Student: What catches my eye on this target is a phenylalanine followed closely in the sequence by two adjacent arginines, so grease and positive charge sit side by side. The protein is a STAS/SEC14 domain-containing protein from an Anaerolineae bacterium, perhaps just one domain of it. The binder is a nanobody, numbered sequentially along its chain.

Target sequence: MTNDPMTAPTRTVIVKAGYRRERLPGNILIMRLLDSQRESLDAWYEDCCKCMSAWRPGRRLRYLHDIRHAEYITPYATERVIRVLAKMRQLPVTDGRGAILLQTPALGSVLGTFFKRRTYANWQVQFFNDEHEAIRWLEW

Starting nanobody: QVQLVESGGGLVQVGGSLRLSCVVSGSSFGLHVLGWYRQAPGKRREMVADIFLYFYTDYAGSVKGRFTISRDNAKKTSYLQMNNVKPEDTGVYYCRLENSNTYWGQGTQVTVSS

Computed backbone of the complex, before any changes:
């Protein structure tokens, strides 16, 4: 079956404003922003902090950030992202992958340059326009 | 079709100031990284300053606090304000624009003299 609903069962864990968090097998966390509103971004930020606080050394990190409906990047959003990156640098992660799902190629290029300068050797960030490809990359 | 033209280079004394400009022409001035790179003789081209989108700035450690990148959207122009210049700031300065593609200007020489 090309569209098997049982291949990657997702369960919505958090629903707050325009933010949703889902979980896939293998501890892949899907963090969806359905809009660019400040309340939704704050919910995303708070959940990122919670997930990082619950992380334990020796575990891999697998996050998908779906921003297909939140591609209006503001100074406020950027400051929140920088805070998340600062917290991640404090984690002794040895195997980390962050997938960013977006639609606009030029935005992907801009963010690619931004993250390339702000990630460390045990973290990989990649950009996707297709959710299935992003999830497959995260399953490695 | 996208073209970048630098100006404002020249000779400047140690501790002095210089302002570089880069006029962007062609299809877009918006969703991109706009920046300044430099190349000293015998060295690799290195990032000096970038401005992401329209607001977020990033600097090489060696120029932080001394150089300021800015943009004027109405004039489609990027600026690099160089203050308190040092001999190691000597080189050819290139304007760069990145979106799905990367574009470079022709370069403008900056020479810092004692």
């Amino acid at each position: 079956m090309t569209n098997d609903p049982m291949t990657a069962p997702t369960r919505t864990v958090i629903v707050k404003a325009g933010y949703r968090r889902e979980r896939l097998p293998g501890n892949i966390l899907i963090m969806r922003l359905l809009d660019s509103q400040r309340e939704s971004l704050d919910a995303w930020y708070e959940d990122c902090c919670k997930c990082m606080s619950a992380w334990r050394p020796g575990r891999r990190l697998r996050y998908l950030h779906d921003i297909r409906h939140a591609e209006y990047i503001t100074p406020y959003a950027t400051e929140r992202v920088i805070r998340v990156l600062a917290k991640m640098r404090q984690l002794p992660v040895t195997d980390g992958r962050g997938a960013i799902l977006l639609q606009t190629p030029a935005l992907g290029s801009v963010l690619g340059t931004f993250f390339k300068r702000r990630t460390y050797a045990n973290w990989q960030v990649q950009f996707f326009n297709d959710e299935h490809e992003a999830i497959r990359w995260l399953e490695w | 079709q996208v073209q970048l033209v630098e100006s404002g280079g020249g000779l400047v004394q140690v501790g002095g100031s210089l302002r570089l400009s880069c006029v962007v022409s062609g299809s877009s001035f918006g969703l991109h990284v706009l920046g300044w790179y430099r190349q000293a003789p015998g060295k690799r081209r290195e990032m000096v300053a970038d401005i992401f989108l329209y607001f977020y700035t990033d600097y090489a450690g060696s120029v932080k606090g001394r150089f300021t990148i800015s943009r004027d959207n109405a004039k489609k122009t990027s600026y690099l304000q160089m203050n308190n210049v040092k001999p190691e700031d000597t080189g050819v300065y290139y304007c760069r624009l990145e979106n799905s593609n990367t574009y470079w200007g022709q370069g403008t020489q900056v020479t810092v003299s004692s």

Tutor: The phenylalanine is Phe114, and the arginines are Arg117 and Arg118. Nearby, the target's Ile73, Val110 and Leu111 add more nonpolar surface. In the starting model, the binder's Asp50 and Asp58, both in CDR2, form salt bridges with the arginines, while Phe52, Leu53 and Tyr56 cover greasier ground. One caution: the structures and the binding outcomes are all computed, and however believable they look, nobody has measured them. The starting design is our first incumbent.

Student: Let me begin with Phe55Gly + Ser100Gly. Phe55, in CDR2, lies against the target's Thr74, Pro75 and Thr78. Ser100, in CDR3, only grazes Pro105, Ala106 and Ser109. What is the verdict?

Tutor: Detrimental, by prediction, and by a wide margin, so the incumbent stays. The variant's modelled pose is too uncertain to read new contacts from. Glycine has no side chain to replace the phenylalanine's contacts, which may be part of the reason, though the two substitutions can't be separated.

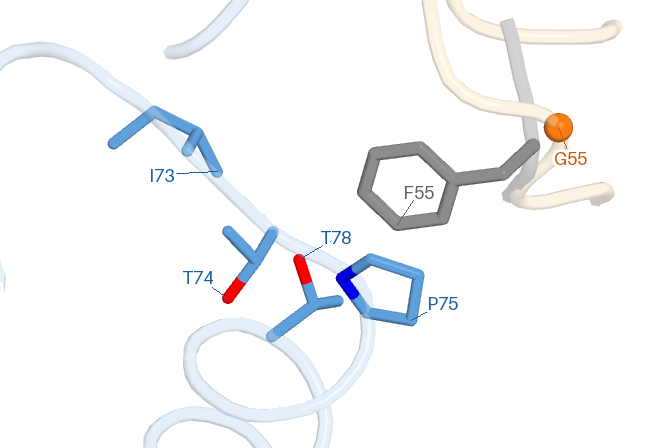
Phe55Gly laid onto the earlier design's pose, with the old side chain gray, the new residue orange and the target's Ile73, Thr74, Pro75 and Thr78 blue. These views use one predicted model apiece and draw its polar contacts as dashes; some don't hold up in repeat predictions, and the text doesn't count them.

Student: Next, His32Ile + Ser100Tyr. His32, in CDR1, makes slight contact with the target's Val110, and Ser100 has the light touches we just described. Will the target be bound less tightly?

Tutor: Yes, less tightly, the prediction says, and plainly so. The incumbent is kept. Again there is no trustworthy pose to show what Ile32 and Tyr100 do. Both old residues had only minor contacts, so the contacts don't explain the loss.

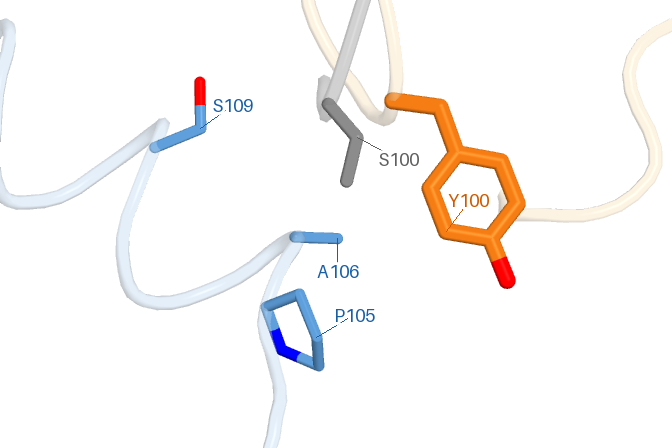
Ser100Tyr laid onto the earlier design's pose, near the target's Pro105, Ala106 and Ser109.

Student: Now three together: His32Gly + Leu53Phe + Phe55Asp. Leu53, in CDR2, rests on the target's Ile73 and Val110. Phe55 still covers Thr74, Pro75 and Thr78, and His32 lightly meets Val110. Would this variant bind better or worse than the incumbent?

Tutor: Worse than the incumbent, as modelled, by a clear step, and nothing is carried forward. The new contacts can't be assigned with confidence. Since a small, a large and a charged residue all arrive at once, no single one can be blamed.

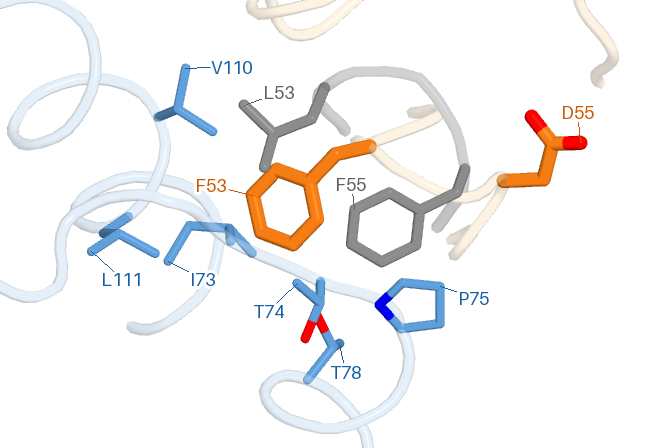
Leu53Phe and Phe55Asp beside the target's Ile73, Thr74, Pro75, Thr78, Val110 and Leu111.

Student: Then Tyr54Trp + Tyr56Asn + Asp58Asn, all in CDR2. Tyr54 has faint contact with the target's Ile73 and Pro75. Tyr56 lies against Thr78, Ile82, Phe114 and Arg118, with a hydrogen bond to Arg118. Asp58 has salt bridges to both arginines. Is this expected to enhance affinity or reduce it?

Tutor: It is expected to reduce it, severely. The incumbent remains, and the variant's own contacts are unresolved. One likely contributor is charge: asparagine is neutral, so position 58 can no longer form salt bridges with the target's arginines. The other two substitutions may matter as well.

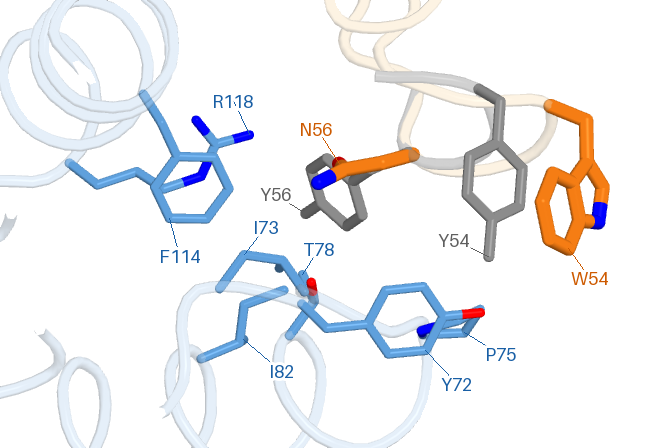
Tyr54Trp and Tyr56Asn laid onto the earlier design's pose, near the target's Tyr72, Ile73, Pro75, Thr78, Ile82, Phe114 and Arg118.

Student: What about Val33Thr + Asp50Ser + Tyr56Asn? Val33, in CDR1, sits on the target's Val110. Asp50 has its salt bridge to Arg117, and Tyr56 has the contacts you've just heard. Is binding enhanced?

Tutor: No, it is predicted to be strongly diminished, and the incumbent holds its place. The pose is too unsure to describe. Serine, like asparagine at 58, carries no charge, so losing the link to Arg117 is a reasonable inference, but not an isolated cause.

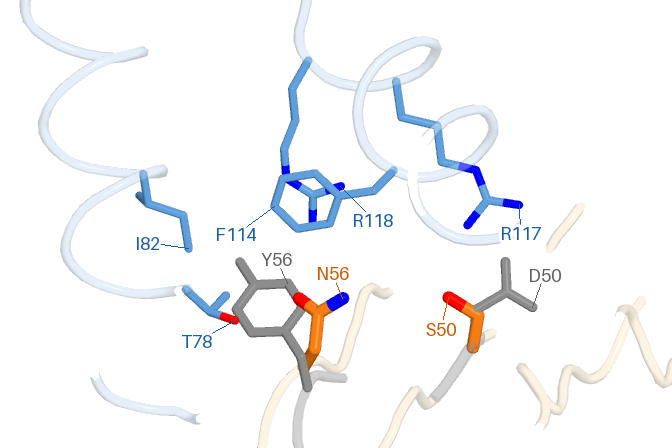
Asp50Ser and Tyr56Asn laid onto the earlier design's pose, near the target's Thr78, Ile82, Phe114, Arg117 and Arg118.

Student: His32Gly + Ser100Arg goes back to two residues with only light contacts: His32 with the target's Val110, Ser100 with Pro105, Ala106 and Ser109. Your verdict?

Tutor: Detrimental again, according to the model, and heavily. The incumbent is unchanged, and no reliable new contacts emerge. Ser100 has now been replaced by glycine, tyrosine and arginine, always alongside another change and always at a loss. Those side chains differ so much that size alone doesn't account for it, and the contacts don't either.

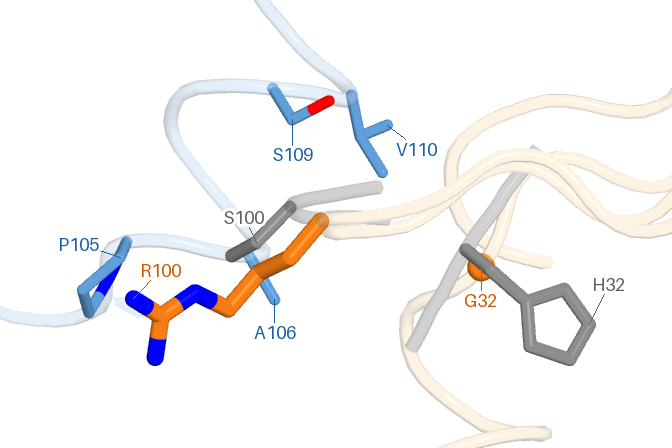
His32Gly and Ser100Arg near the target's Pro105, Ala106, Ser109 and Val110.

Student: Consider His32Glu + Asp50Gln. His32 has that slight contact with the target's Val110, and Asp50 is paired with Arg117. Will the target be bound less tightly?

Tutor: Yes, far less tightly, if the prediction holds, so we keep the incumbent. The new side chains can't be placed confidently. Glutamine is polar but uncharged, so it can't restore the salt bridge that aspartate had with Arg117. That probably contributes, though His32Glu came along with it.

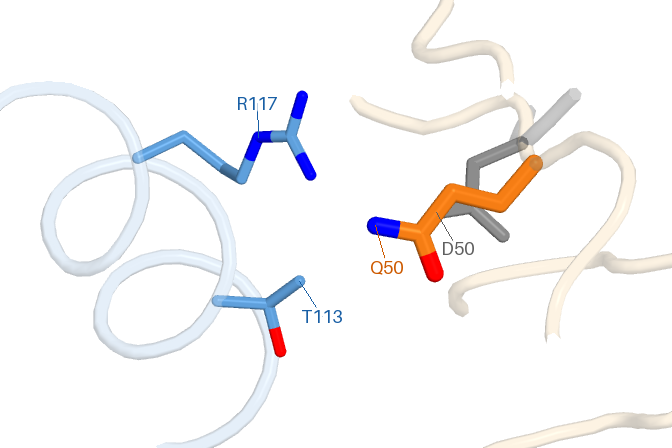
Asp50Gln near the target's Thr113 and Arg117.

Student: Leu53Met + Ser100Asn looks gentler. Leu53 covers the target's Ile73 and Val110, and Ser100 just grazes Pro105, Ala106 and Ser109. Better or worse than the incumbent?

Tutor: Worse than the incumbent, by a large predicted margin, so neither substitution is kept. The pose is again unclear. Methionine is nonpolar too, so a simple loss of greasy character doesn't explain this one, and neither do the contacts.

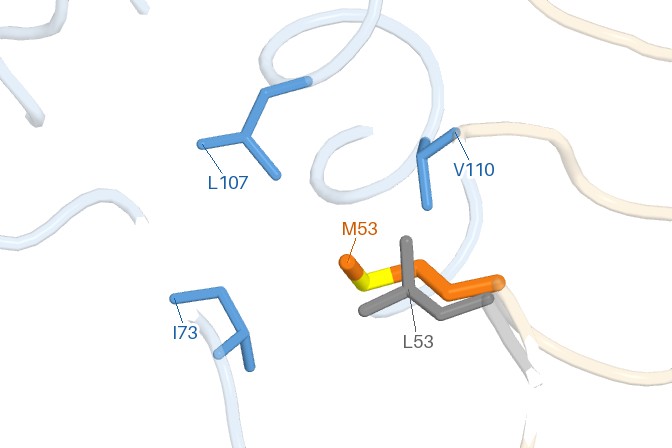
Leu53Met near the target's Ile73, Leu107 and Val110.

Student: Here is Leu53Phe + Phe55Asp + Tyr56Ile. Leu53 touches the target's Ile73 and Val110, and Phe55 touches Thr74, Pro75 and Thr78. Tyr56 meets Thr78, Ile82, Phe114 and Arg118, and hydrogen-bonds to Arg118. Is it expected to enhance affinity or reduce it?

Tutor: It is expected to enhance it, by a plain step, and all three substitutions carry forward into a new incumbent. Phe53 now spreads over the target's Ile73, Thr78, Val110, Leu111 and Phe114. Asp55 has no lasting contact, and Ile56 keeps only Phe114. Elsewhere, the binder's Leu31 trades Ala106 for Val110, while Tyr54 gains contact with Thr74 and a side-chain hydrogen bond to the backbone of Ile73. The broad aromatic face of Phe53 probably suits this nonpolar patch. Yet the same Leu53Phe and Phe55Asp pair lost alongside His32Gly, so its company matters and the credit stays shared.

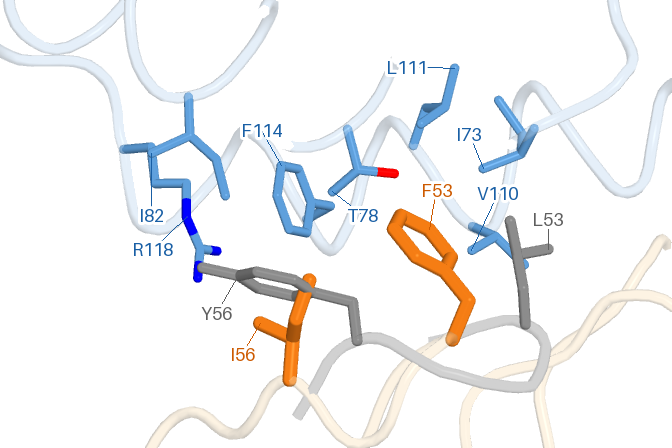
Leu53Phe and Tyr56Ile among the target's Ile73, Thr78, Ile82, Val110, Leu111, Phe114 and Arg118.

Student: From this new incumbent, Val33Ile + Phe53Leu. Val33 sits on the target's Val110, and Phe53 has the wide set of contacts you listed. Is binding enhanced?

Tutor: No, it is predicted to be greatly diminished, and the incumbent stands. No dependable contacts can be given for the variant. Leucine is smaller than phenylalanine and not aromatic, so it likely covers less of the patch, but Val33Ile may share the blame.

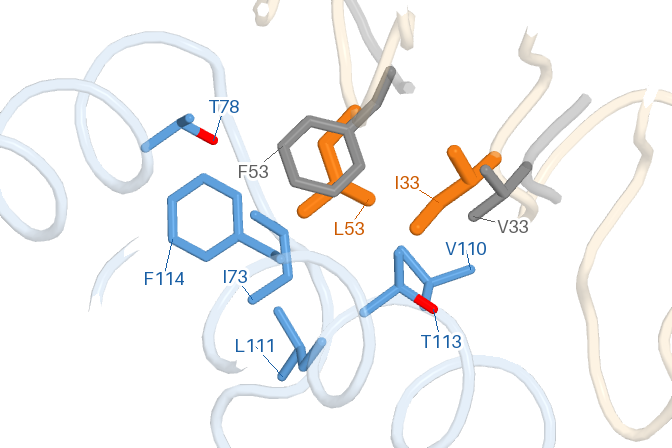
Val33Ile and Phe53Leu near the target's Ile73, Thr78, Val110, Leu111, Thr113 and Phe114.

Student: Asp50Ala + Asp58Tyr takes away both acids. In the incumbent, Asp50 has only light contact with the target's Thr113 and Arg117. Asp58 lies against Arg117 and has a salt bridge to Arg118. The verdict?

Tutor: Detrimental, and by a lot, in the model's view. The incumbent is retained, with no clear pose for the variant. Removing two negative charges beside two arginines is the likely reason, though which aspartate matters more isn't shown.

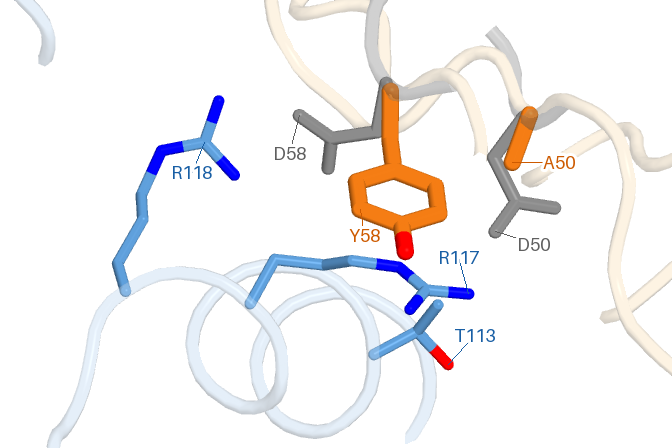
Asp50Ala and Asp58Tyr laid onto the earlier design's pose, near the target's Thr113, Arg117 and Arg118.

Student: Now Tyr54Arg + Thr57Ile, also in CDR2. Tyr54 lies along the target's Ile73, Thr74 and Pro75, and its side chain hydrogen-bonds to the backbone of Ile73. Thr57 brushes Arg118. Will the target be bound less tightly?

Tutor: Yes, much less tightly, as predicted, so the incumbent survives. This time the contacts can be read. Arg54 keeps only Pro75, and Ile57 finds no lasting partner. Leu31 loses Val110. Asp58 swaps its packing against Arg117 for a salt bridge, and Glu98 swaps packing against Ser109 for a hydrogen bond. The loss of Tyr54's contacts with Ile73 and Thr74 probably outweighs those gains.

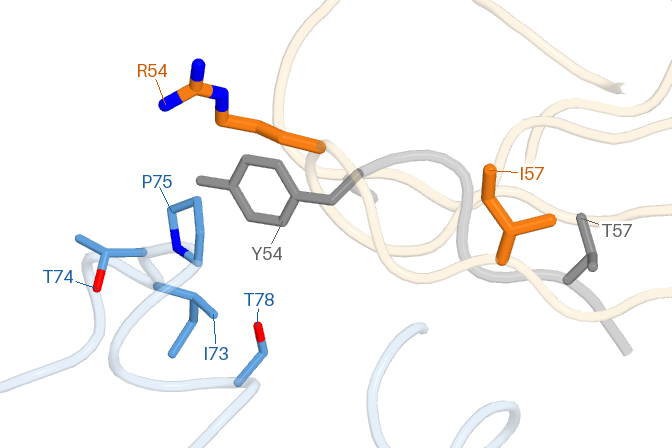
Tyr54Arg and Thr57Ile near the target's Ile73, Thr74, Pro75 and Thr78.

Student: Phe53Ser + Asn99Ile, then. Phe53 covers the target's Ile73, Thr78, Val110, Leu111 and Phe114. Asn99, in CDR3, hydrogen-bonds to Ser109 through its own backbone. Better or worse than the incumbent?

Tutor: Worse than the incumbent, and the predicted drop is large, so neither change is adopted. The pose is not reliable enough for new contacts. Serine is small and polar, a poor substitute for phenylalanine on a greasy patch. What Asn99Ile adds to the loss is unknown.

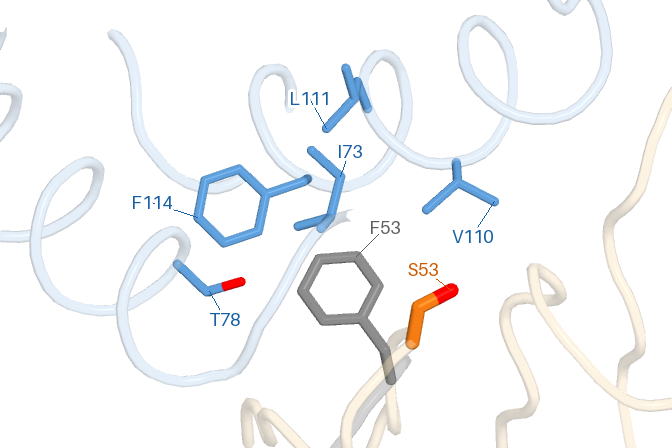
Phe53Ser near the target's Ile73, Thr78, Val110, Leu111 and Phe114.

Student: Ser28Thr + Glu98Ile pairs CDR1 with CDR3. Ser28 has no lasting contact with the target. Glu98 lies against Ser109 and hydrogen-bonds to Thr113. Is that expected to enhance affinity or reduce it?

Tutor: It is expected to enhance it, again by a plain step, and both substitutions join the incumbent. Ile98 packs against the target's Ser109 and Thr113, giving up the hydrogen bond. Thr28 still touches nothing steadily, and Tyr59 gains a backbone hydrogen bond to Arg117. A nonpolar side chain may simply fit better at 98, but Ser28Thr was never tried apart from it.

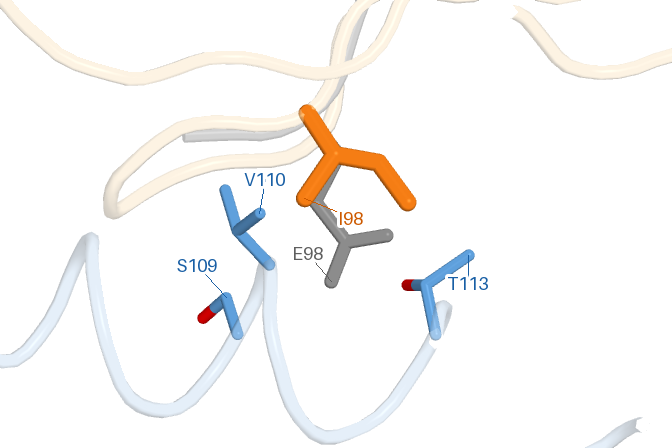
Glu98Ile near the target's Ser109, Val110 and Thr113.

Student: And Phe52Met + Ile56Ala + Asn99Tyr? Phe52 lies on the target's Thr113 and Phe114, Ile56 on Phe114, and Asn99 has its backbone hydrogen bond to Ser109. Is binding enhanced?

Tutor: No, it is predicted to be badly diminished, and the incumbent is untouched. The variant's contacts remain unresolved. Methionine lacks the aromatic ring and alanine is small, so Phe114 is probably covered less well, with Asn99Tyr an unmeasured third factor.

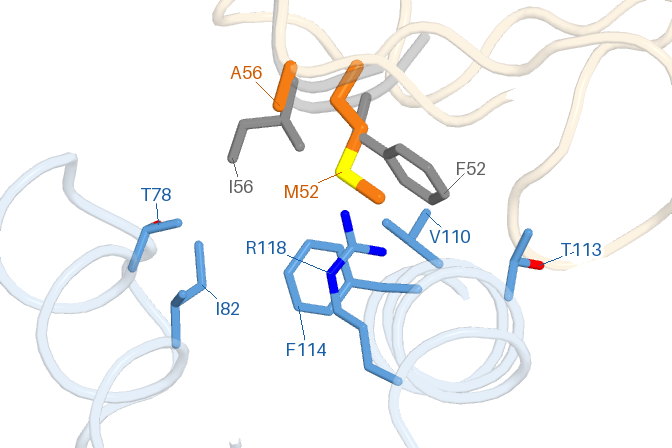
Phe52Met and Ile56Ala laid onto the earlier design's pose, near the target's Thr78, Ile82, Val110, Thr113, Phe114 and Arg118.

Student: So which design finishes on top?

Tutor: The one carrying Ser28Thr, Leu53Phe, Phe55Asp, Tyr56Ile and Glu98Ile. It is predicted to bind far better than the start, though confidence in its modelled interface is only moderate.

Final nanobody: QVQLVESGGGLVQVGGSLRLSCVVSGSTFGLHVLGWYRQAPGKRREMVADIFFYDITDYAGSVKGRFTISRDNAKKTSYLQMNNVKPEDTGVYYCRLINSNTYWGQGTQVTVSS

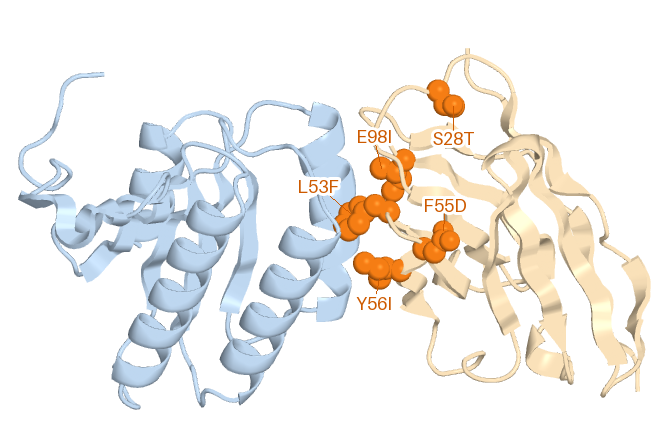
The whole final complex, with the target pale blue, the binder pale orange and the side chains that differ from the start shown as orange spheres.

Student: What does this target want from a binder, then?

Tutor: The predictions favor a large aromatic at 53, spread over the target's Ile73, Val110, Leu111 and Phe114. Leucine, methionine and serine there all came with losses, and even phenylalanine needed the right partners. They favor keeping Phe52 and a nonpolar residue at 56 against Phe114, since asparagine and alanine at 56 sat in losing variants. Tyr54 is worth keeping for its hold on Ile73, Thr74 and Pro75.

Student: And the arginines?

Tutor: Keep aspartate at 50 and 58. Every uncharged replacement fell in a losing variant, though never tested alone. At 98, isoleucine is favored over glutamate, with Ser28Thr sharing the credit. Position 55 can apparently do without target contact, since aspartate is tolerated there in the final design. Val33, His32, Asn99 and Ser100 are best left alone: every variant changing them lost, for reasons the contacts don't settle. Above all, avoid small or polar residues on the greasy patch, and avoid stripping negative charge from beside Arg117 and Arg118.